Student: The target is the lichenan-specific phosphotransferase enzyme IIA component from Bacillota.

Target sequence: MEILSMEQIVMELVVNGGNARSKAMAAIKAAKGGDFELAKEKIKEANEALNKAHDFQTSLIQKEAAGESLEISLLMVHAQDHLMNAMTVRDLAKEMVSMYEEFRK

Starting binder: SDEARRRLREALEELDEIIERFEDSDDPDHQTIVDLARELRSLIEQVLEDGDDDEAYINDLILGLTLIERRANQ

Folding the sequences together gives this model.
Amino acid sequence: MEILSMEQIVMELVVNGGNARSKAMAAIKAAKGGDFELAKEKIKEANEALNKAHDFQTSLIQKEAAGESLEISLLMVHAQDHLMNAMTVRDLAKEMVSMYEEFRK
Amino acid sequence: SDEARRRLREALEELDEIIERFEDSDDPDHQTIVDLARELRSLIEQVLEDGDDDEAYINDLILGLTLIERRANQ
């Protein structure tokens, strides 16, 4: 991968964060419907998207640590908000899936 | 919603035009644009196939299109 532009990184953070949140919400819906295999698959997919977004976030940290002056924009703040929200929703979704599974026992 | 799905189908058309415009270029920046457009195209197709109505995610995908379009027009 060549030097990543800020637009690339922002795009990747937004779409991978959004994907992760969407998959986490789908896991909750699957568990509500009793399909715990699907729920766990959706959590796995959310984790994969978060790992990819984390790699792009790491690229930003490495650029700043290397002395590159990074401009903070509303788009960058929005992208970070999505990543943080997705991580929280994924963590809560894991607990909710576990709760639904326990209720069915 | 019907409006959200219409926006996504329009986004697919725009992404196809971007891919077609740059896919045969040997400029590495153009190939990056194609790679991003194909990634976004795949995500949008998945939403349309699943019938997913997660409005926040759909808005994220449309923002992704905006960012790719800005890059493509530079």

Tutor: The structures are computed, so every effect on binding is a prediction rather than a measurement.

Student: What do the binder mutations L36M and Y57F do in the first round?

Tutor: L36 rests on the target's Q8 and M11, and Y57 on its G18, N19 and S22. The pair comes out far ahead in the prediction and becomes the incumbent. Both new residues keep those partners, and binder L67 gains target E7, though the binder's loop loses polar links to target R21 and S22. Glycine leaves room for a ring, perhaps better without a hydroxyl, but neither mutation can take the credit alone.

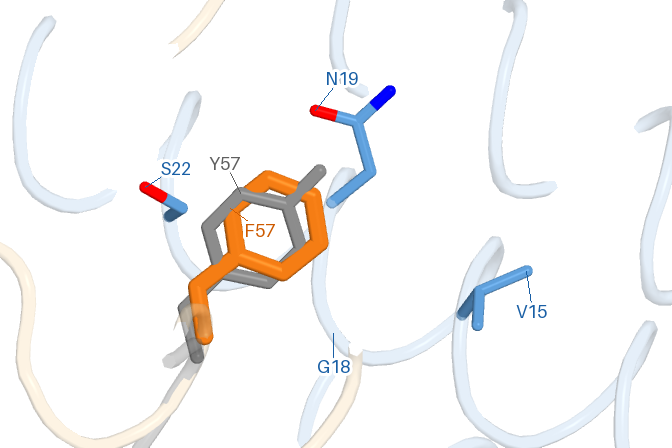
Y57F beside target V15, G18, N19 and S22, with the old side chain gray, the new one orange and target residues blue. Only one of the repeated predictions is pictured each time, with dashes for its possible hydrogen bonds; a bond that most other predictions lack is treated as absent in the text.

Student: What about F57N with L67Y?

Tutor: F57 covers target G18, N19 and S22, while L67 lies against target E7, V10 and M11. This variant is far less likely to bind, by the model, and is dropped. It has no reliable placement, so its contacts are unknown. Losing the ring at 57 or crowding the site at 67 could be responsible.

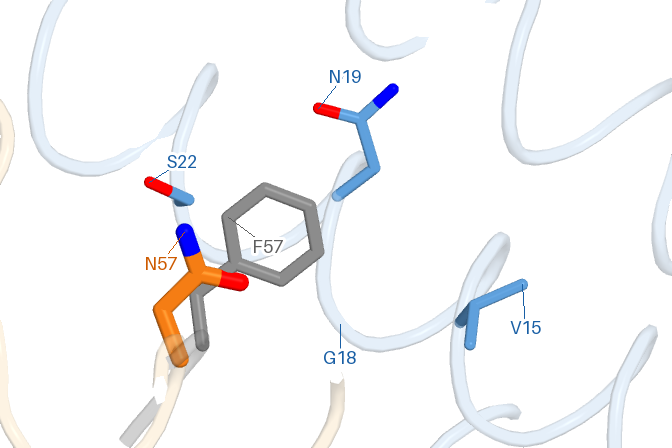
F57N laid onto the earlier design's pose, with target V15, G18, N19 and S22.

Student: And L61F?

Tutor: L61 only grazes target V15. The mutation is predicted to be very harmful, so leucine stays. The model cannot place the binder with confidence. Possibly the larger ring disturbs how the binder's helices fit together or meet the target.

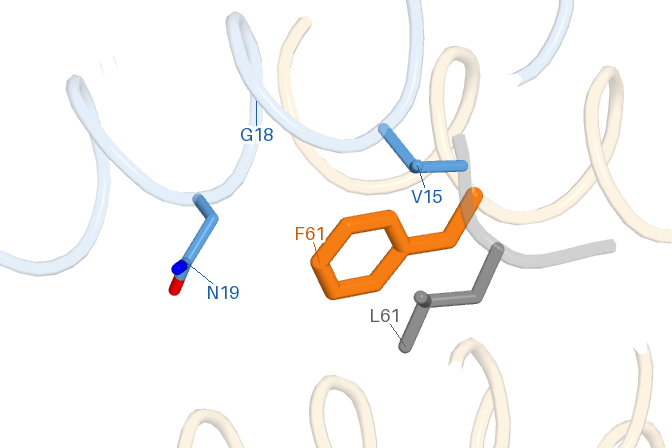
L61F near target V15, G18 and N19.

Student: How do F57L and D60N fare?

Tutor: F57 sits over target G18, N19 and S22; D60 touches target V14 and hydrogen-bonds to target H82. Together they fall far behind in the prediction, and the incumbent stands. No dependable pose emerges. Leucine lacks a flat face, and asparagine lacks a charge that may suit histidine, but the two effects cannot be separated.

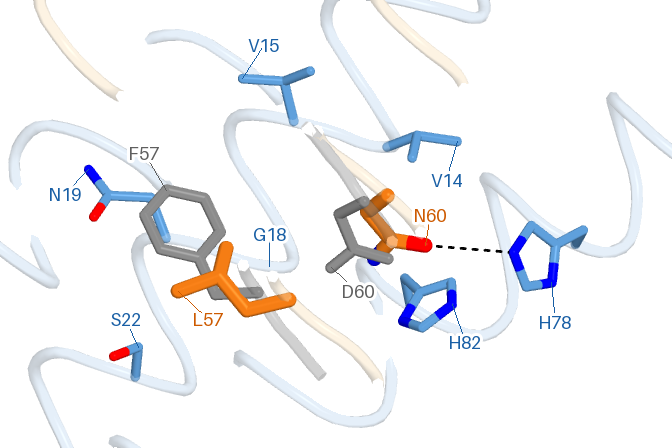
D60N and F57L among target V14, V15, G18, N19, S22, H78 and H82.

Student: What happens with L63H and L67M?

Tutor: L63 contacts target V14 and L75, and L67 contacts target E7, V10 and M11. The pair is predicted to destabilize the complex and is not kept. H63 only brushes its partners, and M67 loses target E7. Binder D52 gains a hydrogen bond to target S22, and binder R71 a salt bridge to target E7, but these apparently do not make up for looser nonpolar packing.

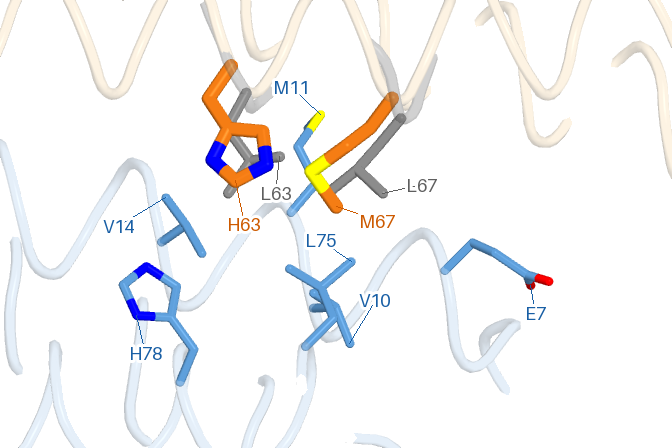
L67M and L63H with target E7, V10, M11, V14, L75 and H78.

Student: What does R71K do?

Tutor: R71 hydrogen-bonds to target S5. The swap is predicted to be harmless but no real gain, so arginine remains. Lysine lies against target E7 instead, which suggests that the bond to S5 is dispensable.

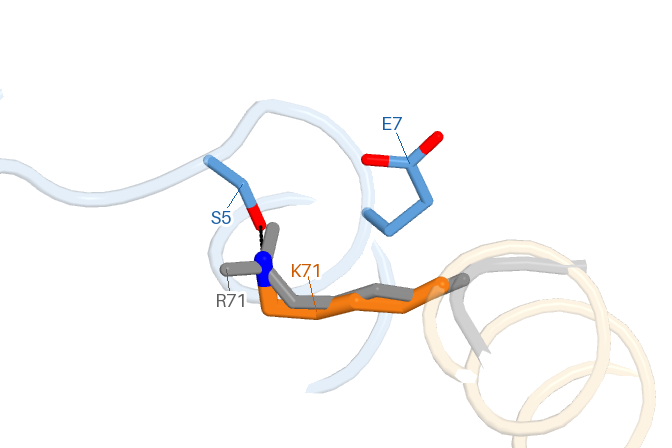
R71K beside target S5 and E7.

Student: And Q46Y?

Tutor: Q46 makes a hydrogen bond to target K23. The variant comes out far behind in the prediction and is discarded. Tyrosine leans on K23 and hydrogen-bonds to target K42. These contacts do not explain so large a loss, though a bulky ring may fit poorly among charged side chains.

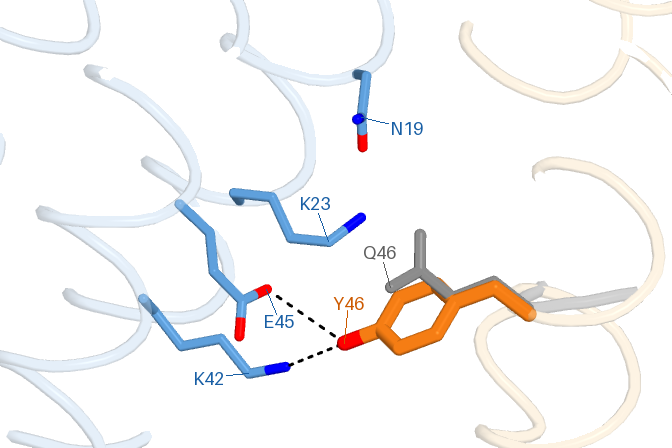
Q46Y with target N19, K23, K42 and E45.

Student: What about L63F?

Tutor: L63 lies against target V14 and L75. This mutation is predicted to stabilize the complex, and it joins M36 and F57 in the incumbent. Phenylalanine contacts target V10 and V14, probably covering these nonpolar side chains more fully. The gain comes even though binder Q46 loses its hydrogen bond to target K23.

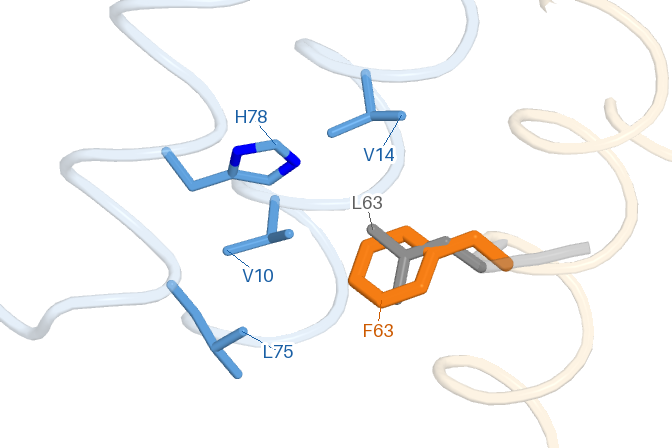
L63F against target V10, V14, L75 and H78.

Student: How does the round with D54E and F57S go?

Tutor: D54, in the binder's loop, hydrogen-bonds to target S22, and F57 spans target G18, N19 and S22. By the model, the variant is much less likely to bind, so neither mutation is kept. Its position on the target is uncertain. Serine probably leaves the ring's patch uncovered, although the longer glutamate may contribute.

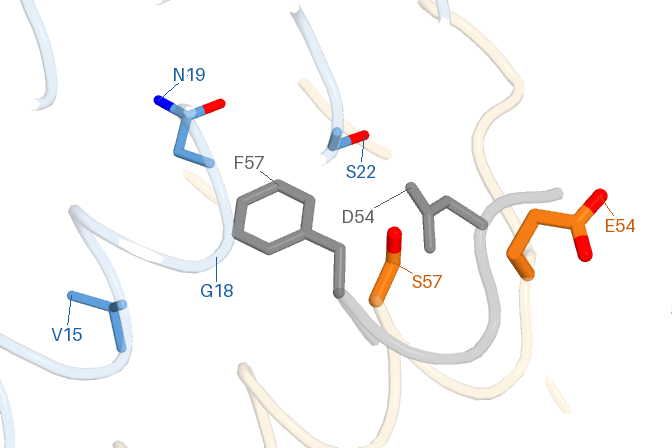
F57S and D54E laid onto the earlier design's pose, with target V15, G18, N19 and S22.

Student: What does F57Q do by itself?

Tutor: It replaces the ring over target G18, N19 and S22. The change is predicted to be very harmful, and F57 stays. Glutamine hydrogen-bonds to target N19 and S22 but no longer covers G18. This round isolates position 57, and suggests that new hydrogen bonds cannot replace a flat face lying on the helix at a glycine.

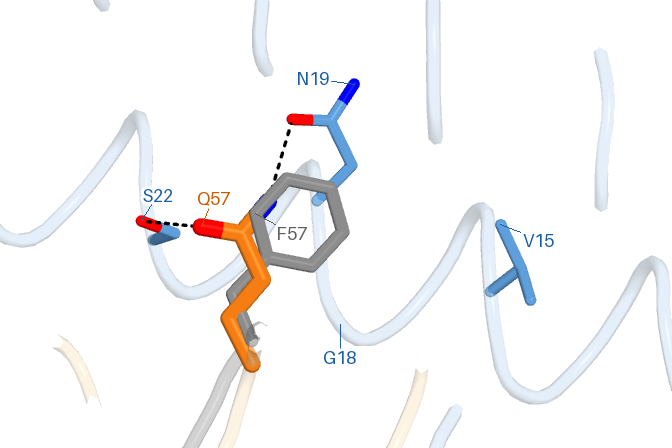
F57Q beside target V15, G18, N19 and S22.

Student: And F57H together with D60S?

Tutor: F57 covers that same patch, while D60 touches target V14 and bonds to target H82. The pair lands far behind in the prediction and is set aside. Histidine keeps the ring's partners, but serine retains only V14. Other contacts shift too, including loss of the salt bridge from binder E39 to target K52. The more polar ring, the lost H82 bond, or both may be to blame.

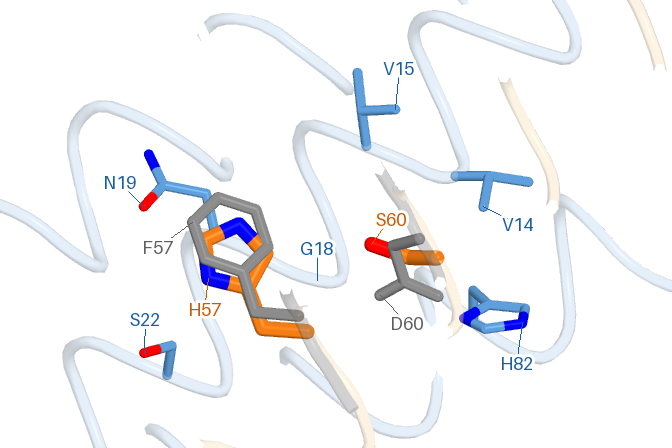
F57H and D60S with target V14, V15, G18, N19, S22 and H82.

Student: What about D50E?

Tutor: D50 has no consistent contact with the target. The prediction comes out about level, and the incumbent is unchanged. Glutamate just reaches target K23 and K42, probably too lightly for the opposite charges to matter.

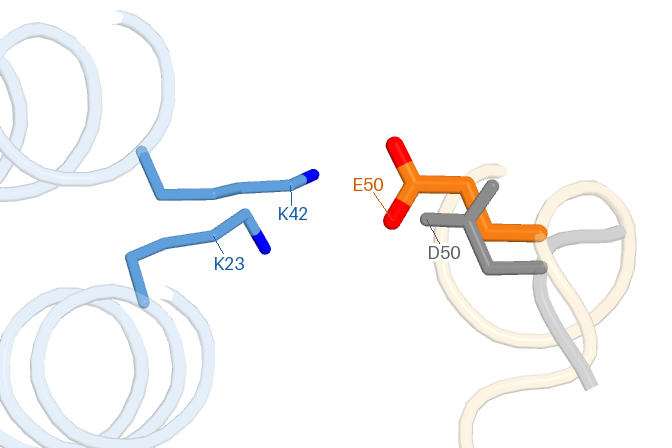
D50E near target K23 and K42.

Student: How do D29W and R70M fare?

Tutor: D29 has no lasting target partner, whereas R70 forms a salt bridge with target E7. The combination is predicted to destabilize the complex and is dropped. Tryptophan merely skims target S5, and methionine finds no regular partner. Losing the charge pair is a plausible cause, but an exposed tryptophan could also carry a cost.

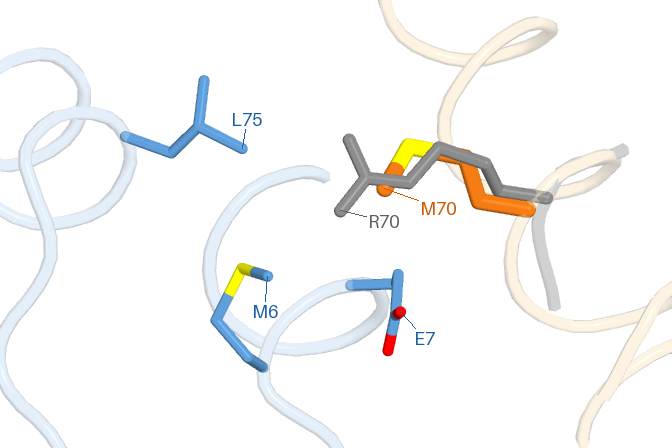
R70M with target M6, E7 and L75.

Student: What happens with D54Q?

Tutor: D54 touches target S22 and hydrogen-bonds to it. The variant is less likely to bind, by the model, so aspartate stays. Glutamine bonds to the backbone of S22 and also reaches target M25. The lost negative charge may matter more than the added contact, since target R21 is nearby.

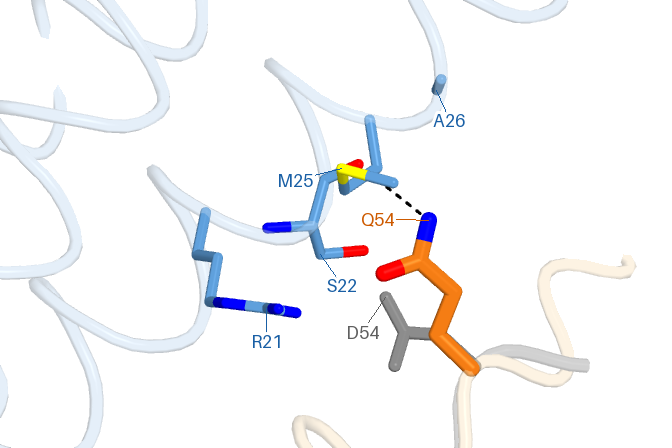
D54Q beside target R21, S22, M25 and A26.

Student: And Q46E?

Tutor: In the incumbent, Q46 only brushes target K23. The mutation is predicted to be harmless, with no clear benefit, and is not adopted. Glutamate does form a salt bridge with K23, but the attraction may only repay the cost of drawing both charges away from water.

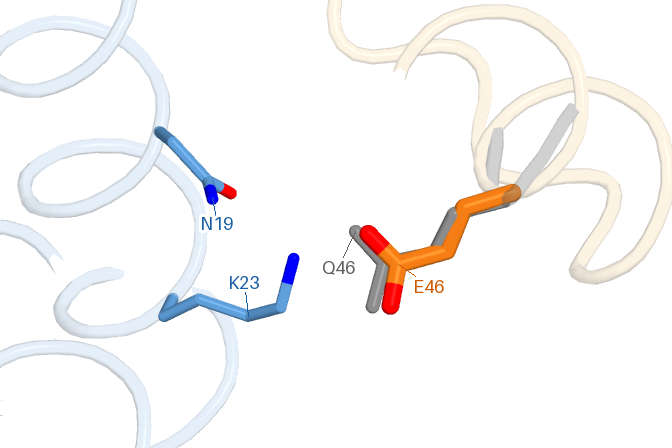
Q46E with target N19 and K23.

Student: What do L67H and Q74Y do?

Tutor: L67 rests on target E7, V10 and M11, and Q74 hydrogen-bonds to that same E7. The pair is predicted to destabilize the complex greatly, and the incumbent holds. Histidine keeps M11 and bonds to the backbone of E7 but loses V10, while tyrosine has no stable target contact. A polar ring probably suits this largely nonpolar patch poorly, though the lost Q74 bond may share the blame.

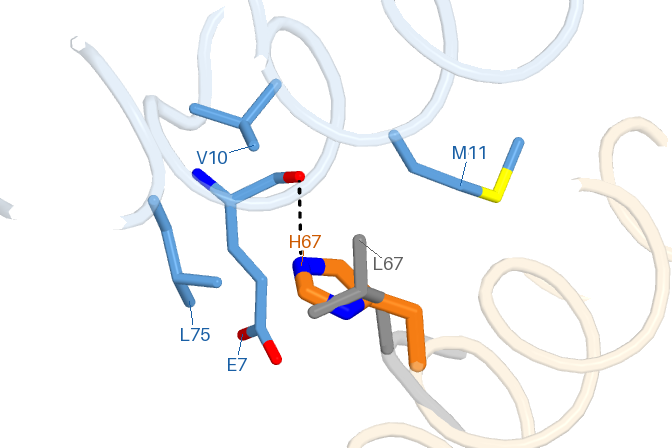
L67H among target E7, V10, M11 and L75.

Student: What about F57Y with F63E?

Tutor: F57 lies on target G18, N19 and S22, and F63 on target V10 and V14. The variant comes out behind in the prediction and is not kept. Tyrosine holds the same partners; glutamate keeps V14 and hydrogen-bonds to target H78, but gives up V10. A charge beside the valines may be costly, although the restored hydroxyl at 57 could matter too.

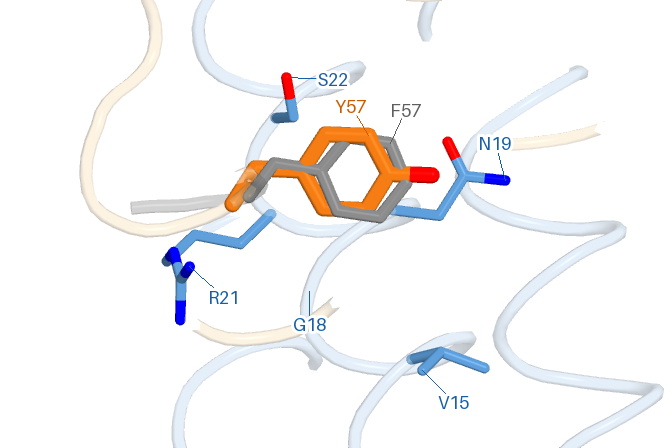
F57Y with target V15, G18, N19, R21 and S22.

Student: Which design is best overall?

Tutor: The incumbent carrying L36M, Y57F and L63F. It comes out far ahead of the start in the prediction, with a confidently modeled interface.

Final binder: SDEARRRLREALEELDEIIERFEDSDDPDHQTIVDMARELRSLIEQVLEDGDDDEAFINDLIFGLTLIERRANQ

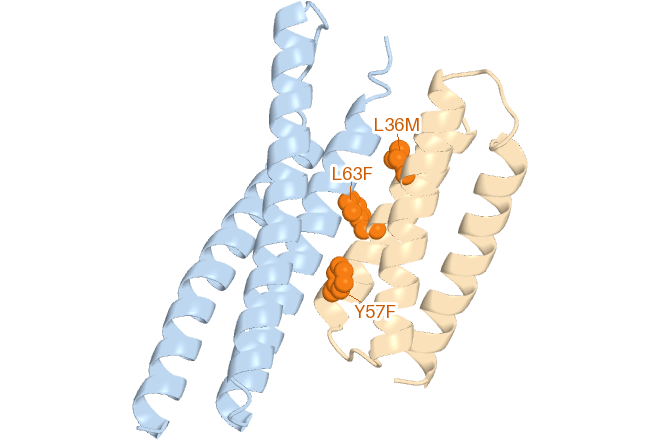
The whole final complex, with the target pale blue, the binder pale orange and the side chains changed by L36M, Y57F and L63F as orange spheres.

Student: So what does this target want from a binder?

Tutor: The predictions favor a nonpolar face laid along the target helix from E7 to S22. The clearest preferences are phenylalanine at binder position 57, over target G18, and at 63, over target V10 and V14. Binder L67, I68 and M36 gather around target M11, and binder L43 covers target V15, though their separate contributions are untested.

Around that core, the predictions favor aspartate at binder position 54, by target S22. They also favor keeping binder D60 at target H82, and binder R70 and Q74 at target E7, but that evidence comes from paired mutations.

They disfavor small or polar replacements at binder position 57, added bulky rings at 46 and 61, and probably polar side chains at 63 and 67. Conservative swaps at 46, 50 and 71 change little. In these models, new hydrogen bonds and salt bridges are a poor trade for well-fitted nonpolar packing.